# Minibinder design against a bacteriophage protein

Target, a bacteriophage protein: MSTIVYGILSESGLVALRGEPVEIENNAGMTFGIHCNARKRPDDEQRFVVTNIETGMRAGWGATRDAAIASARQRVRDAIKRGTLARTLEAGIKTRDEILTRRDNAVMEGAA

Starting minibinder: MSRKERLARWVRRALRRNAESLEIVFKIQDILNEYGPKDYEDIEKIDLSDDELDEIEEKILEAL

The two are predicted to dock like this:
């Protein structure tokens, strides 16, 4: 029903894709999207990918939509139980920022 | 460069090279937390033996 656009993080920066919102209960304000990688075989373990929108990073995956969501939900629940979810989010955002900053610096040096 | 500093920098690079995967960030954070550090920068601040540093590296390599 609803489609959202969000960025997937890579060494090239953020790359836009279309997915659907996925509700995963958490205590860090994280939001998630799910998309189907149509280039994968229907039974591929990474056919469906759940992405944390704040970091642009893959949070879970599976051969089915439900498996991908269950995968991401489990990792989030485990991190909540250990009290590490906020730290994990911070580490992901820090990594994203370092990649984006490093790219900006490379562009500046190349332009000089 | 100390062994701790080398591992911390290596973990930072592993996170950057696998930046599309928060799942890898979860795994790395779980491994670090098992030994005490809260993040890769914390590796230099925690009293870790060379055996523990080797174990951390081996586990992260297996998770990548």
């Amino acid at each position: 029903m609803s489609t959202i656009v969000y960025g997937i993080l890579s060494e090239s920066g953020l790359v836009a894709l279309r997915g659907e919102p996925v509700e995963i209960e958490n205590n860090a304000g994280m939001t998630f999207g799910i998309h189907c990688n149509a280039r994968k075989r229907p039974d591929d373990e990474q056919r469906f990918v759940v992405t944390n929108i704040e970091t642009g990073m893959r949070a879970g995956w599976g051969a089915t939509r439900d498996a991908a969501i269950a995968s991401a939900r489990q990792r989030v629940r485990d991190a909540i139980k250990r009290g590490t979810l906020a730290r994990t989010l911070e580490a992901g955002i820090k990594t994203r920022d370092e990649i984006l900053t490093r790219r900006d610096n490379a562009v500046m040096e190349g332009a000089a | 460069m100390s062994r701790k500093e080398r591992l911390a920098r290596w973990v930072r690079r592993a996170l950057r090279r696998n930046a599309e995967s928060l799942e890898i960030v979860f795994k790395i954070q779980d491994i670090l937390n098992e030994y005490g550090p809260k993040d890769y920068e914390d590796i230099e601040k925690i009293d870790l033996s060379d055996d523990e540093l080797d174990e951390i590296e081996e586990k992260i390599l297996e998770a990548l």

All structures and binding effects here are computed, not measured, and may be mistaken.

## 1. R17->Y

Binder R17, in helix 1, only grazes target E11. Predicted affinity decreases with tyrosine, and the start remains the working design. The variant cannot be placed reliably on the target. Losing a positive charge near E11 may matter, though so faint a contact explains little.

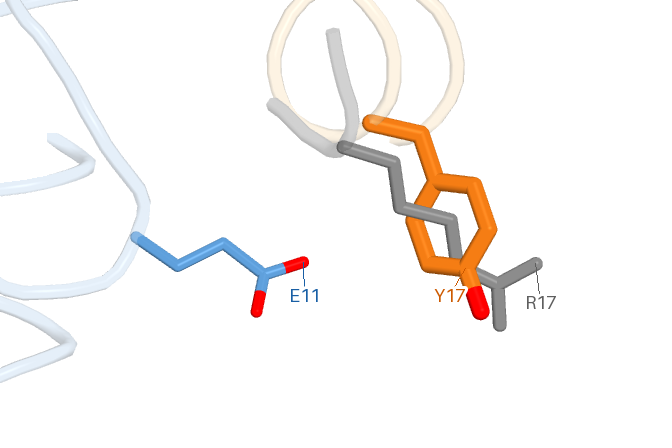
R17->Y beside target E11, with the old side chain gray, the new one orange and the target blue. Here and below, any dashes link polar atoms that lie close in one sampled model; the text follows the consensus of the predictions, so the two can differ.

## 2. L22->I + E23->S + K38->G

In helix 2, binder L22 rests against target M57, A59 and T88 and shares a backbone hydrogen bond with R58. Binder E23 forms a salt bridge with target R75, while loop residue K38 lies near the like-charged target R87. The combination is predicted to be deleterious and is dropped. No dependable binding geometry emerges; the lost acid is one possible cause.

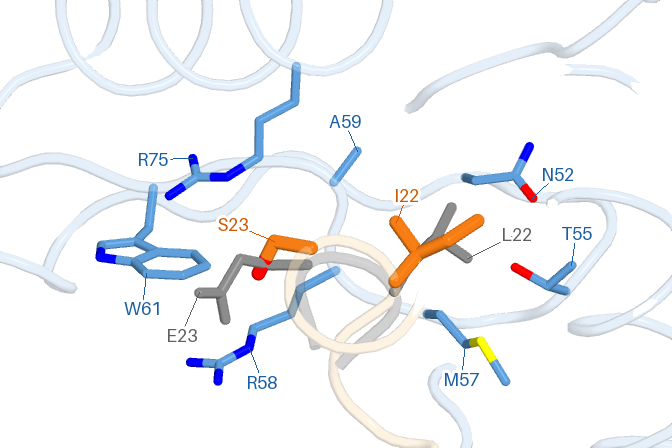
L22->I + E23->S among target M57, R58, A59 and R75.

## 3. D39->E

Binder D39 sits in a loop without lasting target contact. Lengthening it is expected to hurt, so aspartate stays. The variant's placement is uncertain, and the contacts offer no explanation.

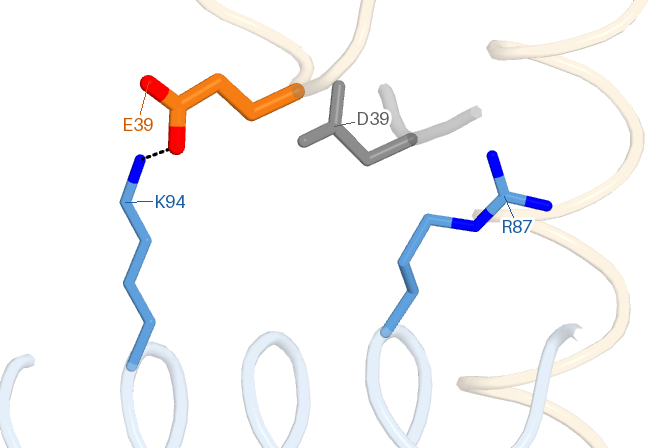
D39->E with target R87 and K94.

## 4. L15->A

Binder L15, in helix 1, brushes target T95. Alanine lowers predicted affinity and is not kept. The complex is poorly defined; perhaps a larger hydrophobic side chain is needed to support helix 1 or cover T95.

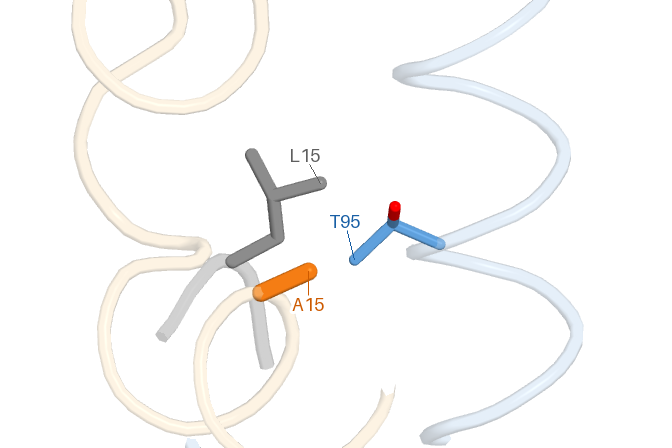
L15->A next to target T95.

## 5. L15->I + V25->L

Binder L15 lightly touches target T95, and V25 in helix 2 meets target M57, T88 and A91. Predicted affinity increases greatly, making this the working design. Binder I15 now sits firmly against T95, and L25 keeps valine's partners. Both may fill the interface better, through different branching and longer reach, but their contributions are not separated.

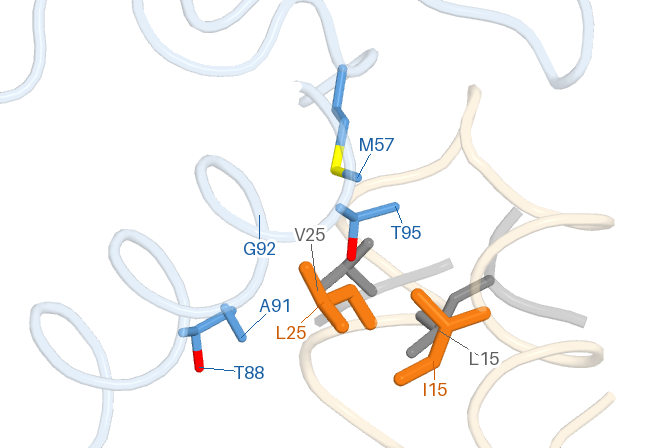
L15->I + V25->L facing target M57, T88, A91 and T95.

## 6. I15->L + R17->K

Binder I15 leans on target T95, while R17 skims target E11. The pair is predicted to be roughly neutral, and the working design stands. Leucine loosens the T95 contact, and K17 forms a salt bridge with E11. Target E98 gains a salt bridge with binder R16 but loses its hydrogen bond with binder Y40. These gains and losses may cancel.

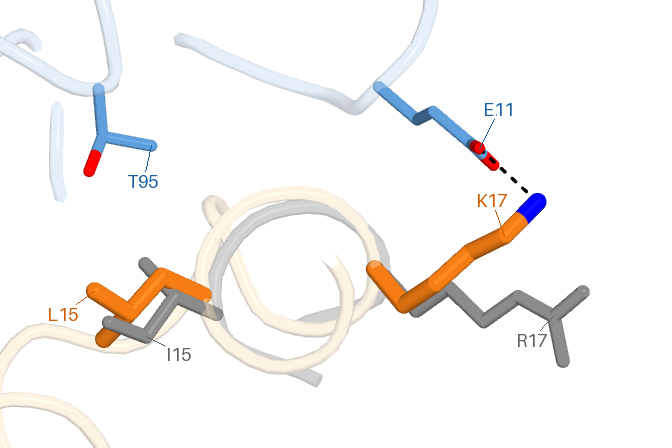
I15->L + R17->K near target T95 and E11.

## 7. F26->M

Binder F26, in helix 2, lies against target A79, L85 and T88. Methionine is predicted to be strongly beneficial and joins the working design. M26 contacts target R75 and T88. Binder L22 gains contact with T88 and binder Q29 hydrogen-bonds to it, although binder D39 loses a salt bridge with target K94. A flexible chain may let the helix settle better than a rigid ring does.

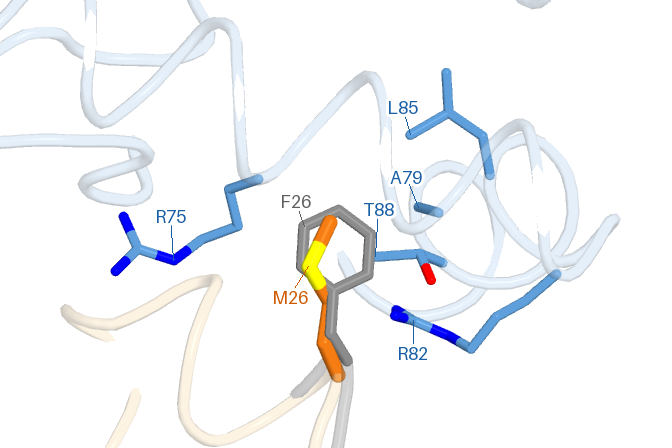
F26->M amid target R75, A79, L85 and T88.

## 8. L22->D + E23->D + D30->E

Binder L22 covers target M57, A59 and T88, while E23 and D30, also in helix 2, pair with target R75 and R82 respectively. Predicted affinity decreases sharply, and the variant is discarded. It has no trustworthy placement. Burying a charge at position 22 is a likely cost, and changing the acids' lengths may strain their salt bridges.

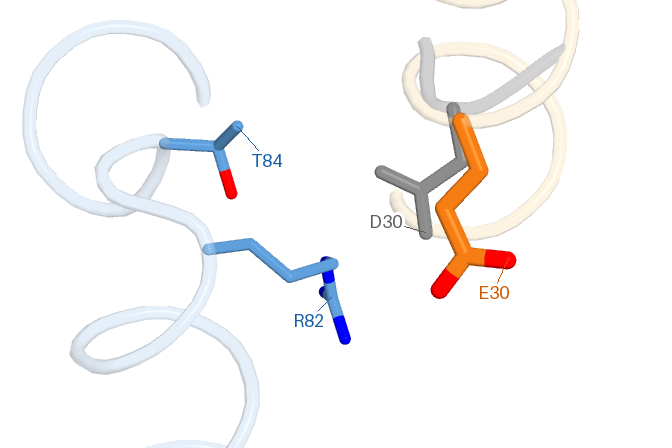
D30->E by target R82 and T84, with the variant overlaid on the earlier design's pose.

## 9. R16->K + Y40->R + E41->R

Binder R16, in helix 1, pairs with target E11 and touches I99 and R102. In helix 3, binder Y40 hydrogen-bonds to target E98, and E41 bridges to target K94. These mutations are expected to hurt badly and are not adopted. The new contacts are uncertain, but reversing the charge at 41 could turn attraction to K94 into repulsion.

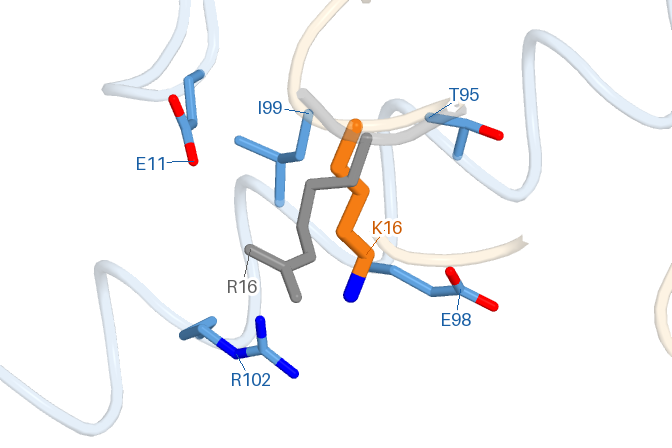
R16->K with target E11, E98, I99 and R102.

## 10. E23->A

Binder E23 lies along target R75 and forms a salt bridge with it. Alanine alone causes a large decrease in predicted affinity, so glutamate stays. No reliable complex is obtained. Alanine lacks both the charge and the reach, suggesting that this pairing anchors helix 2.

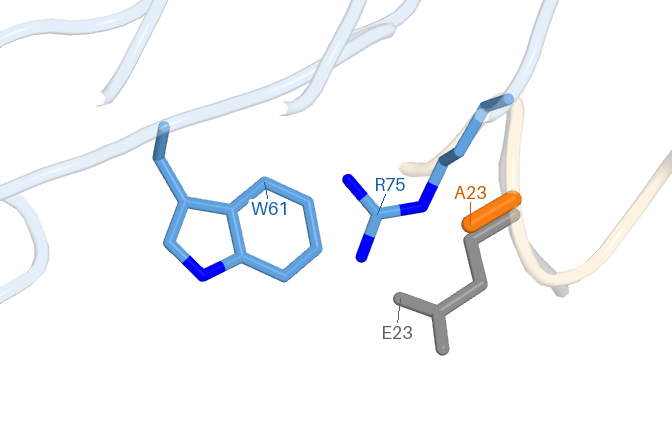
E23->A beside target W61 and R75.

## 11. S21->I + Q29->L

Binder loop residue S21 has only glancing contact with target M57 and R58. In helix 2, binder Q29 hydrogen-bonds to target T88 and the R87 backbone. The pair is predicted to be highly deleterious and is set aside. Its binding mode is unresolved. Isoleucine may distort the loop, or branched leucine may fit too poorly to repay the lost hydrogen bonds.

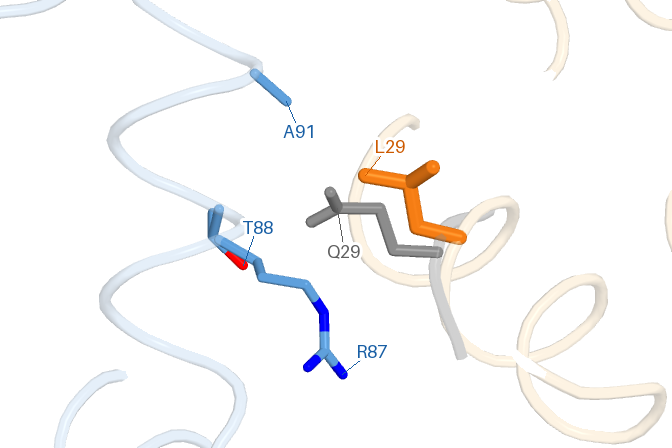
Q29->L near target R87, T88 and A91, superimposed on the earlier design's pose.

## 12. L22->Y + Y40->Q

Binder L22 contacts target M57, A59 and T88, and Y40 hydrogen-bonds to target E98. Predicted affinity falls steeply, and neither mutation is kept. Y22 reaches additional target residues, including M30 and T55, and hydrogen-bonds to N52, while Q40 merely grazes target T95. Binder E23, Q29 and D30 each lose an interaction, so the bulky ring may displace helix 2. Losing the E98 bond could also contribute.

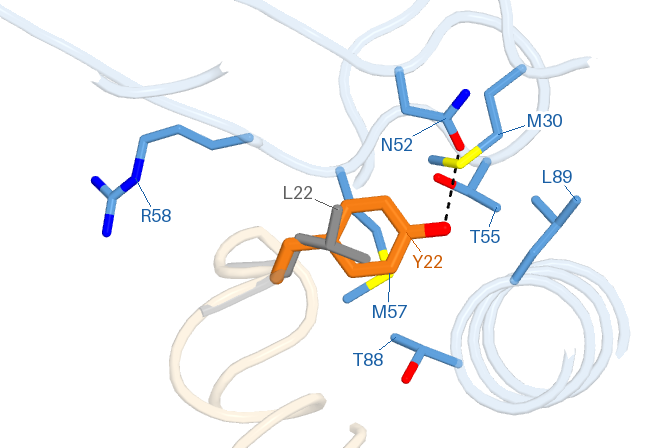
L22->Y among target M30, N52, T55 and M57.

## 13. L25->Y + M26->K

Binder L25 nestles against target M57, T88 and A91, and M26 against target R75 and T88. The variant is expected to hurt considerably and is dropped. Its position on the target is unclear. Tyrosine may be too large here, and lysine may be repelled by R75.

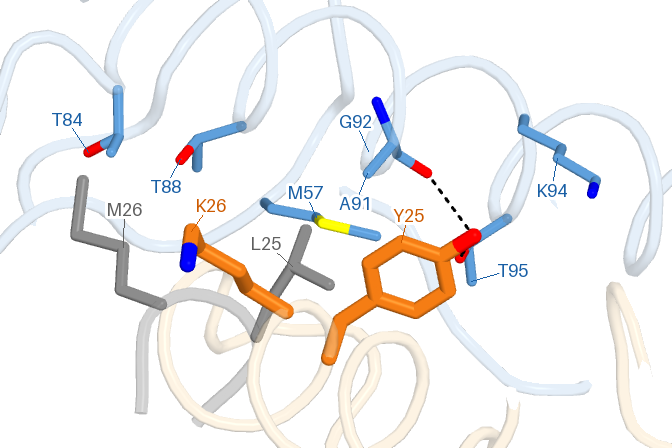
L25->Y + M26->K facing target M57, T84, T88 and A91.

## 14. R16->D + Q29->T

Binder R16 pairs with target E11 and lies against I99 and the like-charged R102. Binder Q29 hydrogen-bonds to target R87 and T88. Predicted affinity decreases greatly, leaving the working design unchanged. D16 gains a salt bridge with R102 but approaches the acidic target E98, and T29 touches target T84 without glutamine's bonds. The new pairing probably cannot offset that repulsion and the lost contacts.

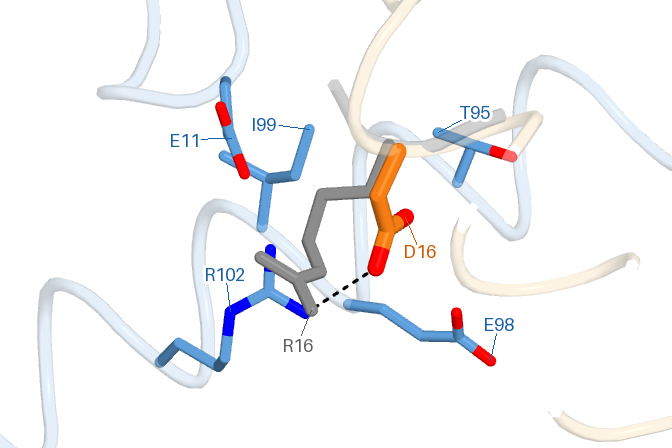
R16->D with target E11, E98, I99 and R102.

## 15. Q29->M + D30->A + K38->R

Binder Q29 hydrogen-bonds to target R87 and T88, D30 bridges to target R82, and K38 touches target R87. Together the mutations are predicted to be beneficial, and all enter the working design. M29 lies across target R87, T88 and A91, A30 touches R82 without the salt bridge, and R38 stays against R87. Binder D39 regains its bridge to target K94, while binder L22 and M26 leave T88. Methionine's nonpolar contact may outweigh the lost polar bonds, though no mutation is tested alone.

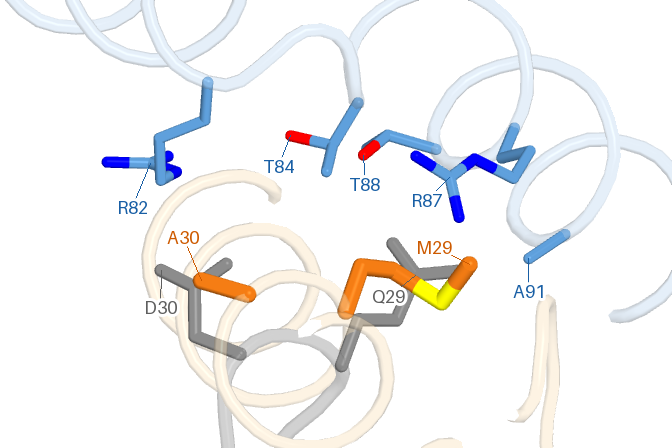
Q29->M + D30->A against target R82, R87, T88 and A91.

## 16. L22->P + E23->N

Binder L22 meets target M57 and A59 and bonds to the R58 backbone, while E23 pairs with target R75. The change is predicted to be severely deleterious and is rejected. No convincing arrangement is found. Proline lacks a backbone NH and may disrupt the R58 bond, and neutral asparagine cannot form a salt bridge.

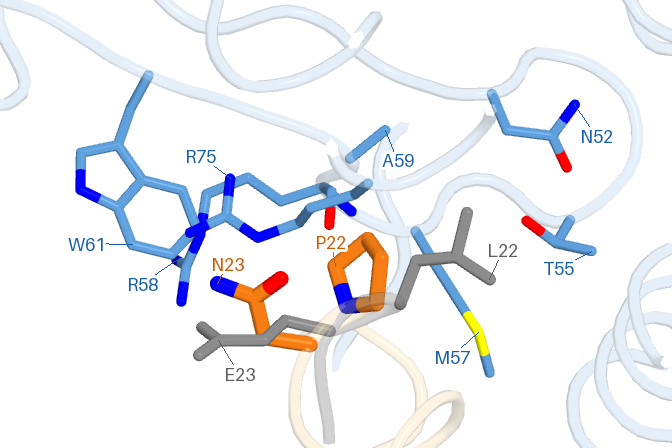
L22->P + E23->N near target M57, R58, A59 and R75, overlaid on the earlier design's pose.

## 17. A19->F + N33->R + R38->L

Binder loop residues A19 and R38 touch target L9 and R87 respectively. In helix 2, binder N33 contacts target T84 and hydrogen-bonds to R87. A large drop in predicted affinity follows, and the variant is not kept. F19 spreads over target L9, S10, E11 and I99, R33 bonds to the target R82 backbone instead of R87, and L38 still touches R87. Binder R16 loses target I99 and R102, and binder D39 switches from target K94 to R87. Phenylalanine may crowd out R16, but the cause is not isolated.

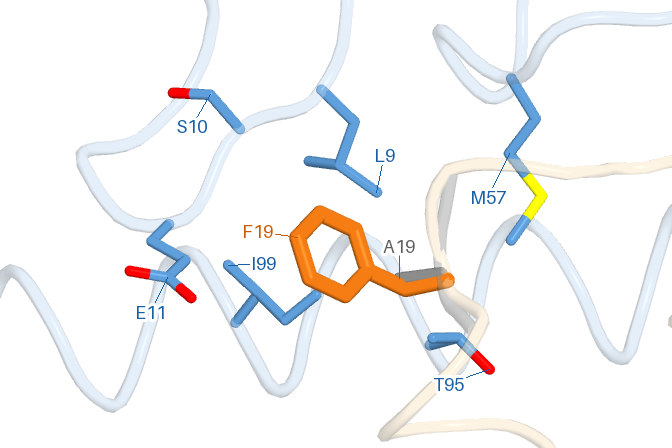
A19->F among target L9, S10, E11 and I99.

## What the predictions favor

The best design is variant 15, carrying L15->I + V25->L + F26->M + Q29->M + D30->A + K38->R. Its interface is modelled with confidence, and its predicted affinity is far above that of the start.

Final sequence: MSRKERLARWVRRAIRRNAESLEILMKIMAILNEYGPRDYEDIEKIDLSDDELDEIEEKILEAL

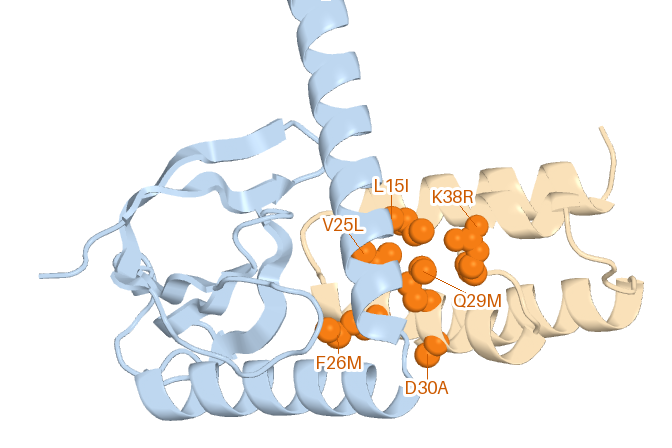
The final complex, with the target pale blue, the binder pale orange and side chains that differ from the start as orange spheres.

The predictions favor medium-sized, nonaromatic hydrophobic side chains along binder helix 2: leucines at 22 and 25 over target M57, methionine at 26 against target R75 and V76, and methionine at 29 across target R87, T88 and A91. Binder E20 and L22 hold the target R58 backbone, and isoleucine at 15 covers target T95.

Among the polar contacts, glutamate at 23 facing target R75 has the clearest support, whereas the acid at 30 appears dispensable. The favored design also keeps binder R16 against target I99, N33 bonded to target R87, R12 and Y40 paired with target E98, and acids at 39 and 41 facing target K94.

The predictions argue against alanine at binder 15 or 23, tyrosine at 17 and glutamate at 39. Combined mutations also caution against aromatic rings at 19, 22 or 25, aspartate or proline at 22, and positive charge at 26 or 41. Extra contacts from a larger side chain are not expected to help when established ones are lost.